# Designing a minibinder for a Parastrongyloides cystatin

The target is a cystatin domain-containing protein from Parastrongyloides trichosuri.

Target sequence: MVTIDSTDNIMGGWSNMTDSDEINLLAQKITEKYISQYNKNVTLSKVLEAKQQVVAGMNYKLTLLTVDSPCDTNNQCSKKITANVFSQPWTNTEDITILNVSNTIN

Starting binder: SNEADERVVEKFYRLLYEQKYLGSPTASPRQAREIHEALVRSAEEAGNERVAEMFRRAYALVA

Every structure and every effect on binding here comes from computation, not experiment.

## Around target Val54 and Asp19

Problem: Binder Leu15 lies against target Val54 and Met58, while binder Ala27, in a loop, makes no lasting contact. Should L15Y with A27V be avoided?

Solution: No, predicted binding rises sharply, and this variant becomes the parent. The binder shifts: its Tyr15 meets target Gly12 and Val54, and its Val27 grazes target Met11. Binder Ala4 and Asp5 gain contacts with target Pro89 and Trp90, respectively, although binder Phe12 loses several. The new seating may explain the gain, but neither mutation can be credited alone.

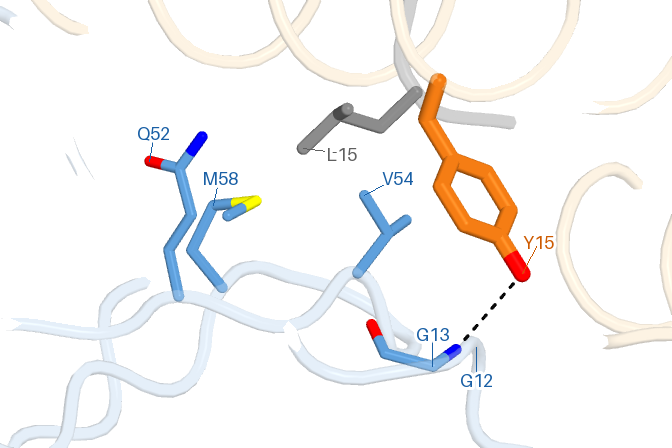
L15Y beside target Gly12, Val54 and Met58, with the old side chain gray, the new one orange and target residues blue. These views use one predicted model apiece and draw its polar contacts as dashes; only those that persist from model to model count as bonds in the text.

Problem: Binder Arg7, in helix 1, forms a salt bridge with target Asp19, and binder Val27 brushes target Met11. Is complex formation favoured or disfavoured by R7P with V27I?

Solution: Strongly disfavoured in the prediction, with no reliable pose. Proline removes the charge and may also disrupt the helix.

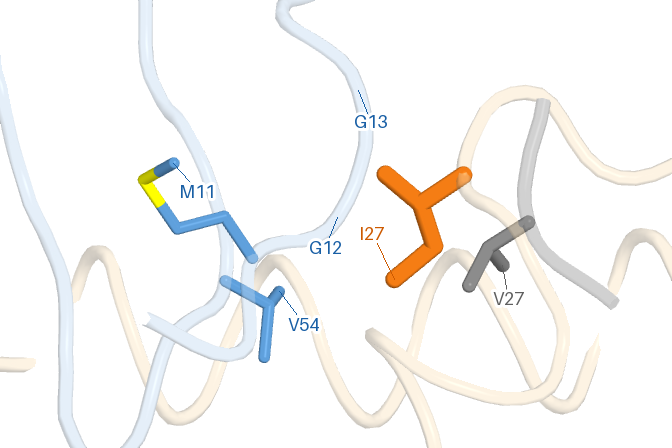
V27I laid onto the parent's pose, near target Met11, Gly12 and Val54.

## Target Trp90 and the acidic side chains

Problem: Binder Ser42, in helix 2, hydrogen-bonds to target Trp90, and binder Arg7 pairs with target Asp19. Could R7F with S42T boost binding?

Solution: No, binding is expected to fall steeply. Binder Thr42 keeps the hydrogen bond, but Phe7 finds no steady partner and binder Val8 leaves target Met58. The lost salt bridge is a plausible cause.

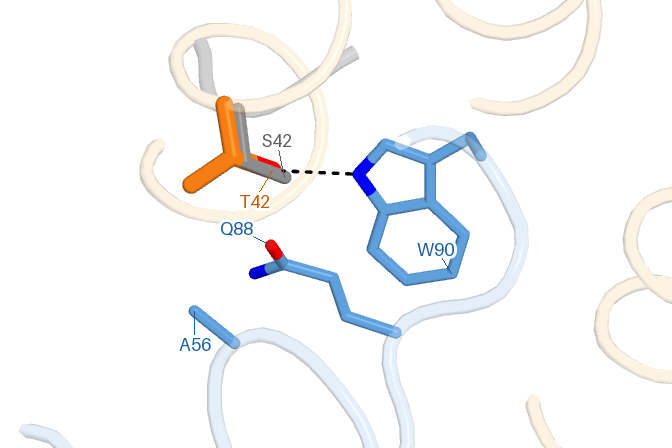
S42T beside target Ala56, Gln88 and Trp90.

Problem: Binder Asp5 hydrogen-bonds to the backbone of target Trp90. Binder Val8 and Phe55 also touch that tryptophan, with Val8 reaching target Met58 and Pro89. Do D5R, V8I and F55H together weaken or strengthen binding?

Solution: They greatly weaken predicted binding, leaving the binder's placement uncertain. A reversed charge, extra bulk and a more polar ring could each disturb the fit around target Trp90.

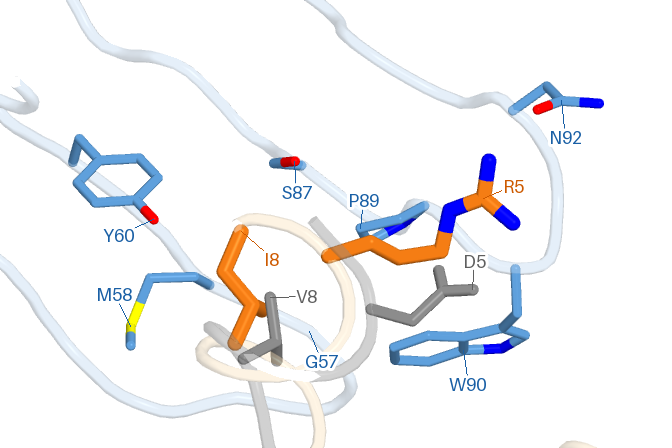
V8I and D5R near target Met58, Pro89 and Trp90.

Problem: Binder Lys11 forms a salt bridge with target Glu22, hydrogen-bonds to target Gln52 and rests on target Met58. Binder Gln31 skims target Ile10. Which binds more tightly, the variant carrying K11E and Q31R or the parent?

Solution: The parent, by a wide predicted margin; the variant has no dependable pose. Glutamate at binder position 11 would probably repel target Glu22.

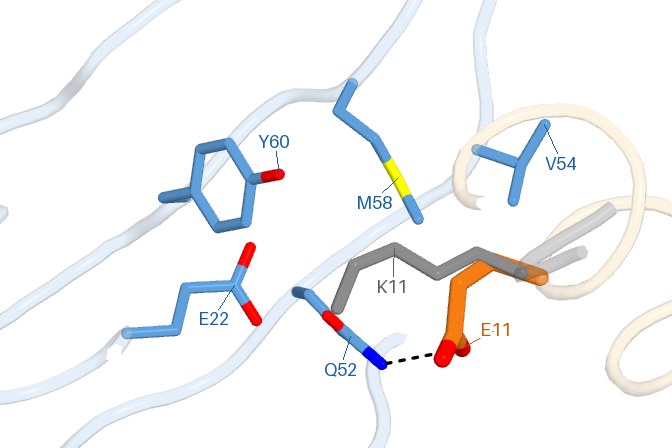
K11E beside target Glu22, Gln52, Met58 and Tyr60.

## Along target Val54 and Trp90

Problem: Binder Arg7 pairs with target Asp19, while binder Tyr15 covers target Gly12 and Val54. Should R7Y with Y15H be avoided?

Solution: Yes, computed binding drops heavily, and no clear arrangement emerges. Tyrosine cannot replace the salt bridge, and histidine may be too polar for target Val54.

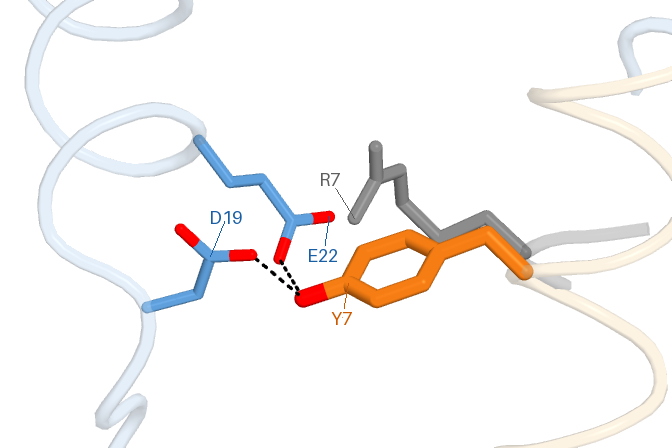
R7Y near target Asp19 and Glu22.

Problem: Binder Leu39 sits against target Ala56 and Trp90, and binder Tyr15 against target Gly12 and Val54. Do Y15W and L39F favour or disfavour the complex?

Solution: They strongly disfavour it in the model, and the docking is unresolved. Both side chains grow, so crowding is a reasonable guess.

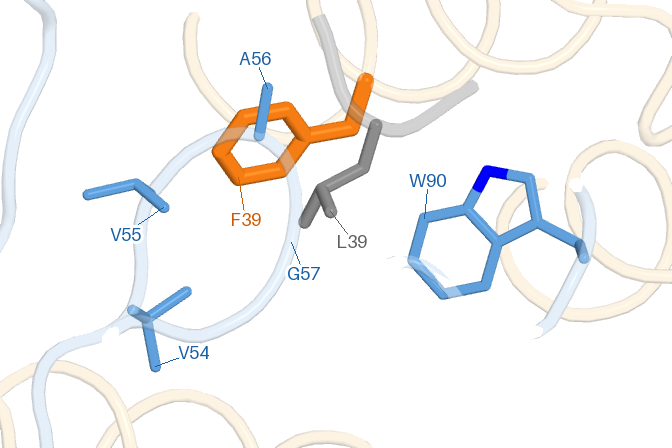
L39F laid onto the parent's pose, near target Val54, Ala56 and Trp90.

Problem: Binder Tyr15 contacts target Gly12 and Val54, binder Glu34 meets target Ile10, and binder Val51, in helix 3, touches target Trp90. Could Y15M, E34Y and V51M boost binding?

Solution: Yes, predicted binding improves, making this the new parent. Binder Met15 keeps target Val54, binder Tyr34 meets target Asn9, and binder Met51 stays on target Trp90. Binder Phe12 also regains target Val54, and binder Ser42 adds a hydrogen bond to target Gln88. Flexible methionines may let the surfaces settle together, though the three effects cannot be separated.

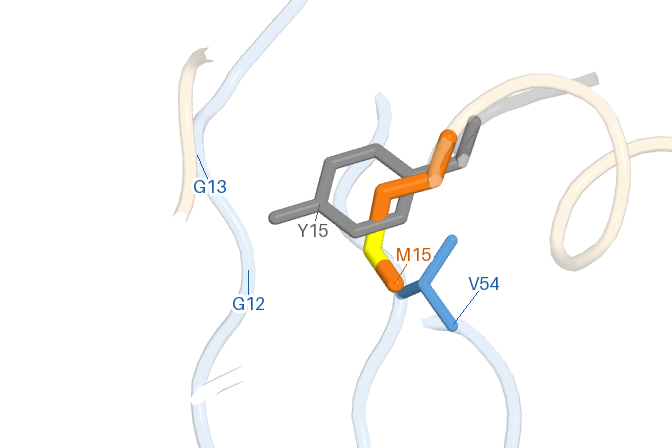
Y15M beside target Gly12, Gly13 and Val54.

Problem: Binder Asp5 touches target Trp90 and hydrogen-bonds to its backbone, while binder Met15 rests on target Val54. Do D5Q and M15L weaken or strengthen binding?

Solution: They strengthen modelled binding, and both pass into the parent. Binder Gln5 gives up the hydrogen bond but lies along target Pro89 and Trp90. The binder's restored Leu15 holds target Val54, as now does binder Ile35, which leaves target Met11. Better packing may outweigh the lost bond, and tyrosine at binder position 15 is evidently dispensable.

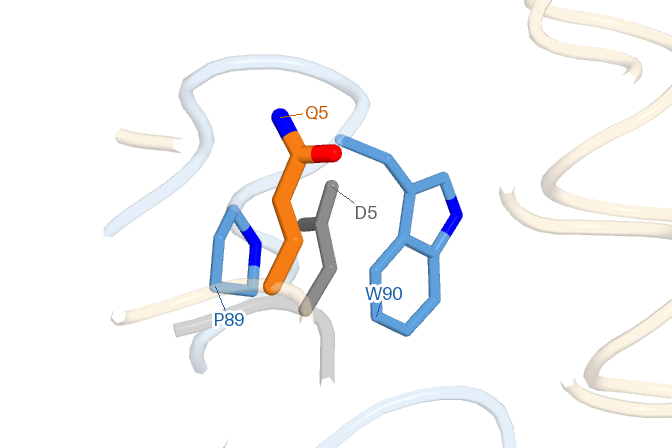
D5Q beside target Pro89 and Trp90.

## The target's N-terminal segment

Problem: Binder Val27 lightly contacts target Gly12 and Gly13, and binder Gln31 now leans on target Val2. Compare the variant carrying V27L and Q31E with the parent: which binds more tightly?

Solution: The parent is predicted to. Binder Leu27 only grazes target Met11 and Gly12, and binder Glu31 just reaches target Ile10. Trading the packing against target Val2 for a glancing contact may explain the decline.

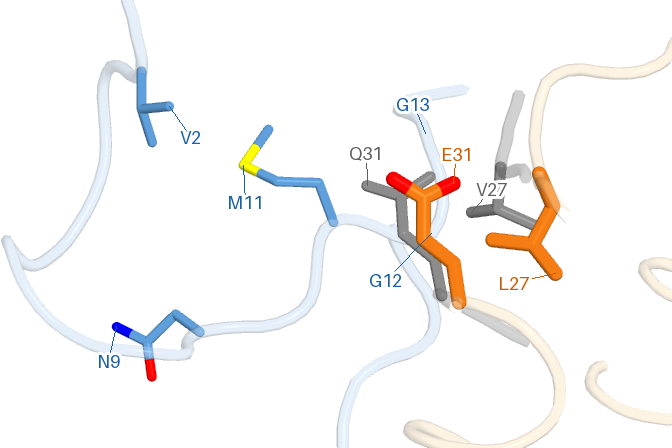
Q31E and V27L near target Val2, Met11, Gly12 and Gly13.

## Around target Gln88 and Ala56

Problem: Binder Ser42 hydrogen-bonds to target Gln88 and Trp90, and binder Phe55 presses against the same tryptophan. Should S42A with F55N be avoided?

Solution: Yes, expected binding falls sharply, with no trustworthy pose. Losing the hydroxyl and the aromatic ring probably strips both polar and hydrophobic support from target Trp90.

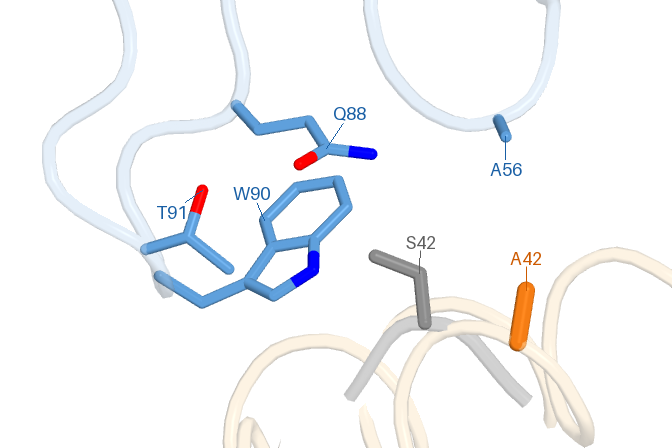
S42A laid onto the parent's pose, near target Gln88 and Trp90.

Problem: Binder Lys11 makes polar contacts with target Glu22, Gln52 and Tyr60, as binder Ser42 does with target Gln88 and Trp90. Is complex formation favoured or disfavoured by K11N with S42L?

Solution: Heavily disfavoured, the computation suggests, and no convincing complex appears. Asparagine is short and uncharged, and leucine has no hydroxyl, so both polar networks probably suffer.

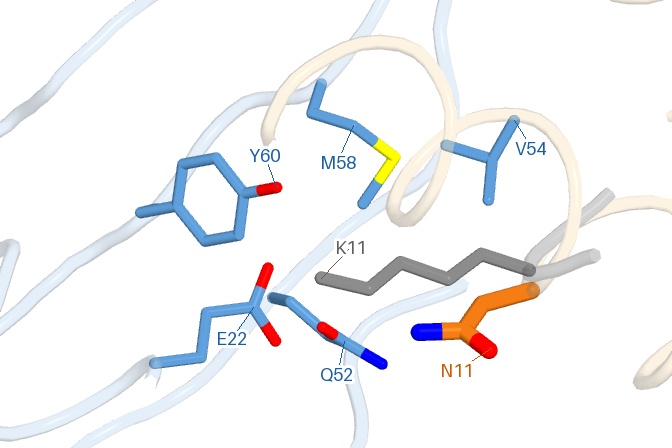
K11N laid onto the parent's pose, near target Glu22, Gln52 and Tyr60.

Problem: In binder helix 2, Arg30 has no steady partner, Ile35 touches target Val54, and Ser42 bonds to target Gln88 and Trp90. Could R30V, I35M and S42D boost binding?

Solution: No, predicted binding is much weaker. The pose shifts, and binder Met35 spreads across target Val54, Ala56, Gly57 and Trp90. Binder Asp42 still touches that tryptophan but makes neither hydrogen bond, while binder Gln5 and Leu15 lose target Pro89 and Val54, respectively. The new contacts apparently fail to repay these losses.

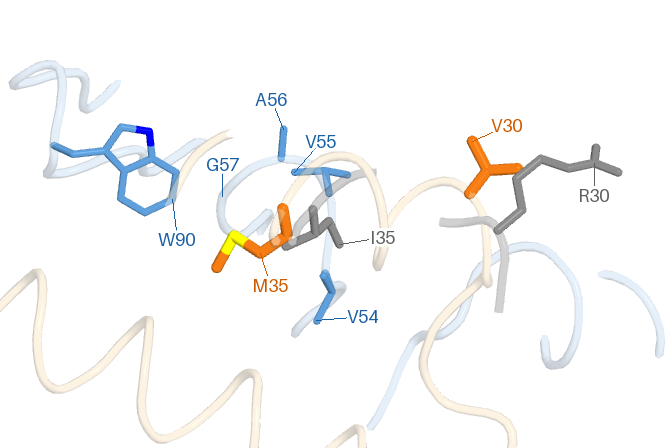
I35M and R30V, with the parent laid onto the new pose and target Val54, Ala56, Gly57 and Trp90 drawn.

Problem: Binder Phe12 rests on target Val54, binder Leu39 meets target Ala56 and Trp90, and binder Arg14 has no consistent contact. Do F12K, R14I and L39F weaken or strengthen binding?

Solution: They severely weaken computed binding, and the pose is uncertain. Lysine brings charge to a hydrophobic contact, and phenylalanine may again crowd binder position 39.

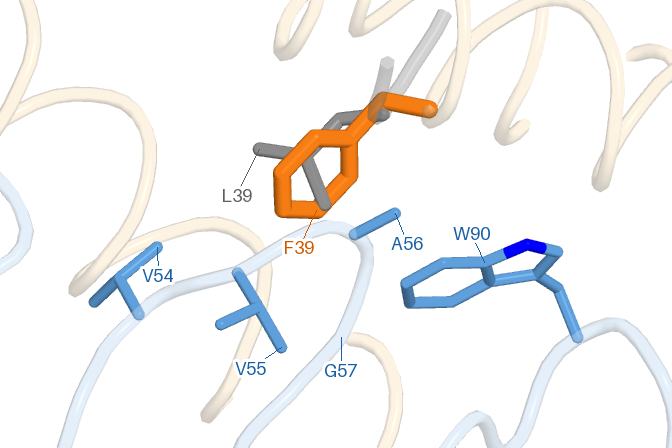
L39F beside target Val54, Ala56 and Trp90.

## Target Met58, Pro89 and Gly13

Problem: Binder Val8 nestles against target Met58, Pro89 and Trp90, while binder Lys11 engages target Glu22, Gln52, Met58 and Tyr60. Which binds more tightly, the parent or the variant carrying V8G and K11F?

Solution: The parent, by far, in the prediction; the variant cannot be placed reliably. Glycine removes a packing side chain and may loosen the helix, while phenylalanine cannot supply lysine's polar bonds.

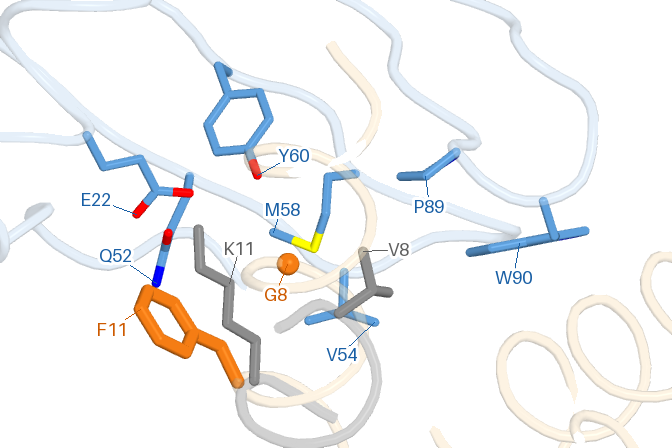
K11F and V8G laid onto the parent's pose, near target Glu22, Met58, Pro89 and Trp90.

Problem: Binder Gln5 lies along target Pro89 and Trp90, and binder Arg30 makes no lasting contact. Should Q5Y with R30E be avoided?

Solution: Yes, modelled binding drops steeply. Binder Tyr5 keeps the same partners and Glu30 finds none, so their contacts do not explain it. The effect may be indirect, since binder Thr26 loses its packing against target Gly13 and binder Ile35 leaves target Val54.

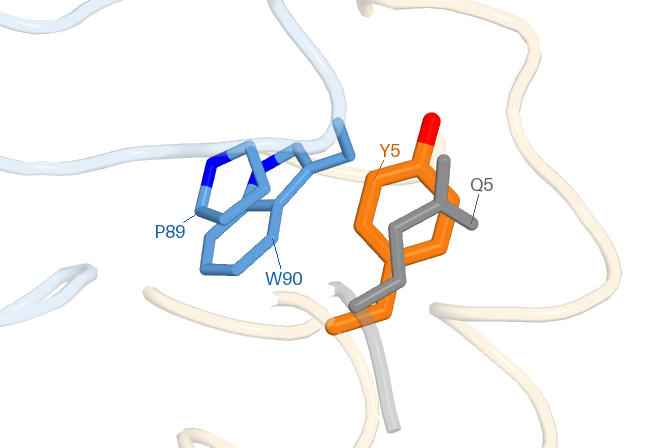
Q5Y beside target Pro89 and Trp90.

Problem: Binder loop residue Thr26 lies against target Gly13, their backbones hydrogen-bonded. Binder Ser42 bonds to target Gln88 and Trp90, and binder Met51 touches that tryptophan. Do T26V, S42G and M51H favour or disfavour the complex?

Solution: They are predicted to disfavour it strongly, with no settled pose. Valine could keep a backbone bond, so the missing serine hydroxyl and the more polar histidine near target Trp90 seem likelier causes, though neither is isolated.

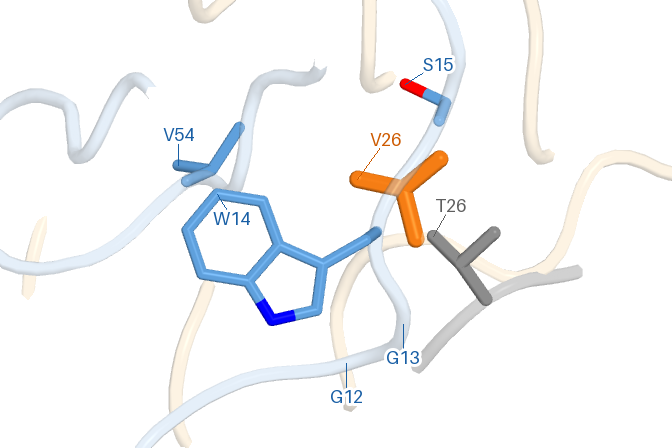
T26V near target Gly12, Gly13 and Trp14.

## The whole interface

The best design overall is the parent established by D5Q and M15L. It differs from the start by D5Q, A27V, E34Y and V51M, has a confidently modelled interface, and is predicted to bind far better.

Final binder: SNEAQERVVEKFYRLLYEQKYLGSPTVSPRQARYIHEALVRSAEEAGNERMAEMFRRAYALVA

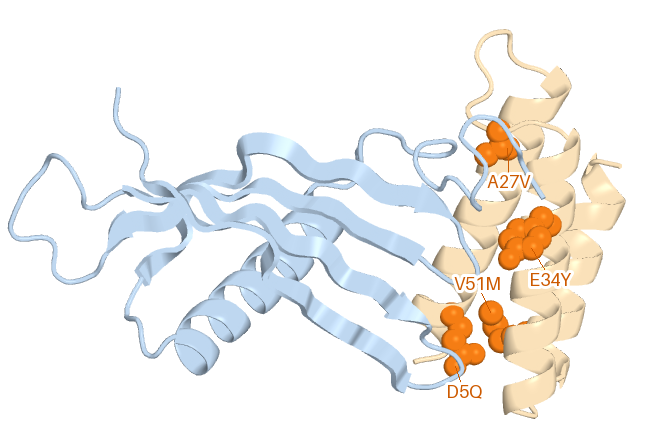
The final complex, with the target pale blue, the binder pale orange and side chains that differ from the start as orange spheres.

The predictions favour a binder that surrounds target Trp90 with hydrophobic side chains, here binder Val8, Leu39, Met51 and Phe55, with neutral Gln5 lying along target Pro89. Target Val54 suits a second nonpolar group, binder Phe12, Leu15 and Ile35.

They also favour keeping specific polar partners: positively charged binder Lys11 for target Glu22, Gln52 and Tyr60, the small hydroxyl-bearing binder Ser42 for target Gln88 and Trp90, and the backbone of binder Thr26 for target Gly13. Binder Arg7 seems worth retaining, although its salt bridge is not among the final contacts.

Because mutations always come in combinations here, warnings about single positions remain inferences. The predictions argue against replacing binder Lys11 or Ser42, enlarging binder Leu39, putting proline or glycine into helix 1, and making the hydrophobic contacts around target Trp90 and Val54 polar.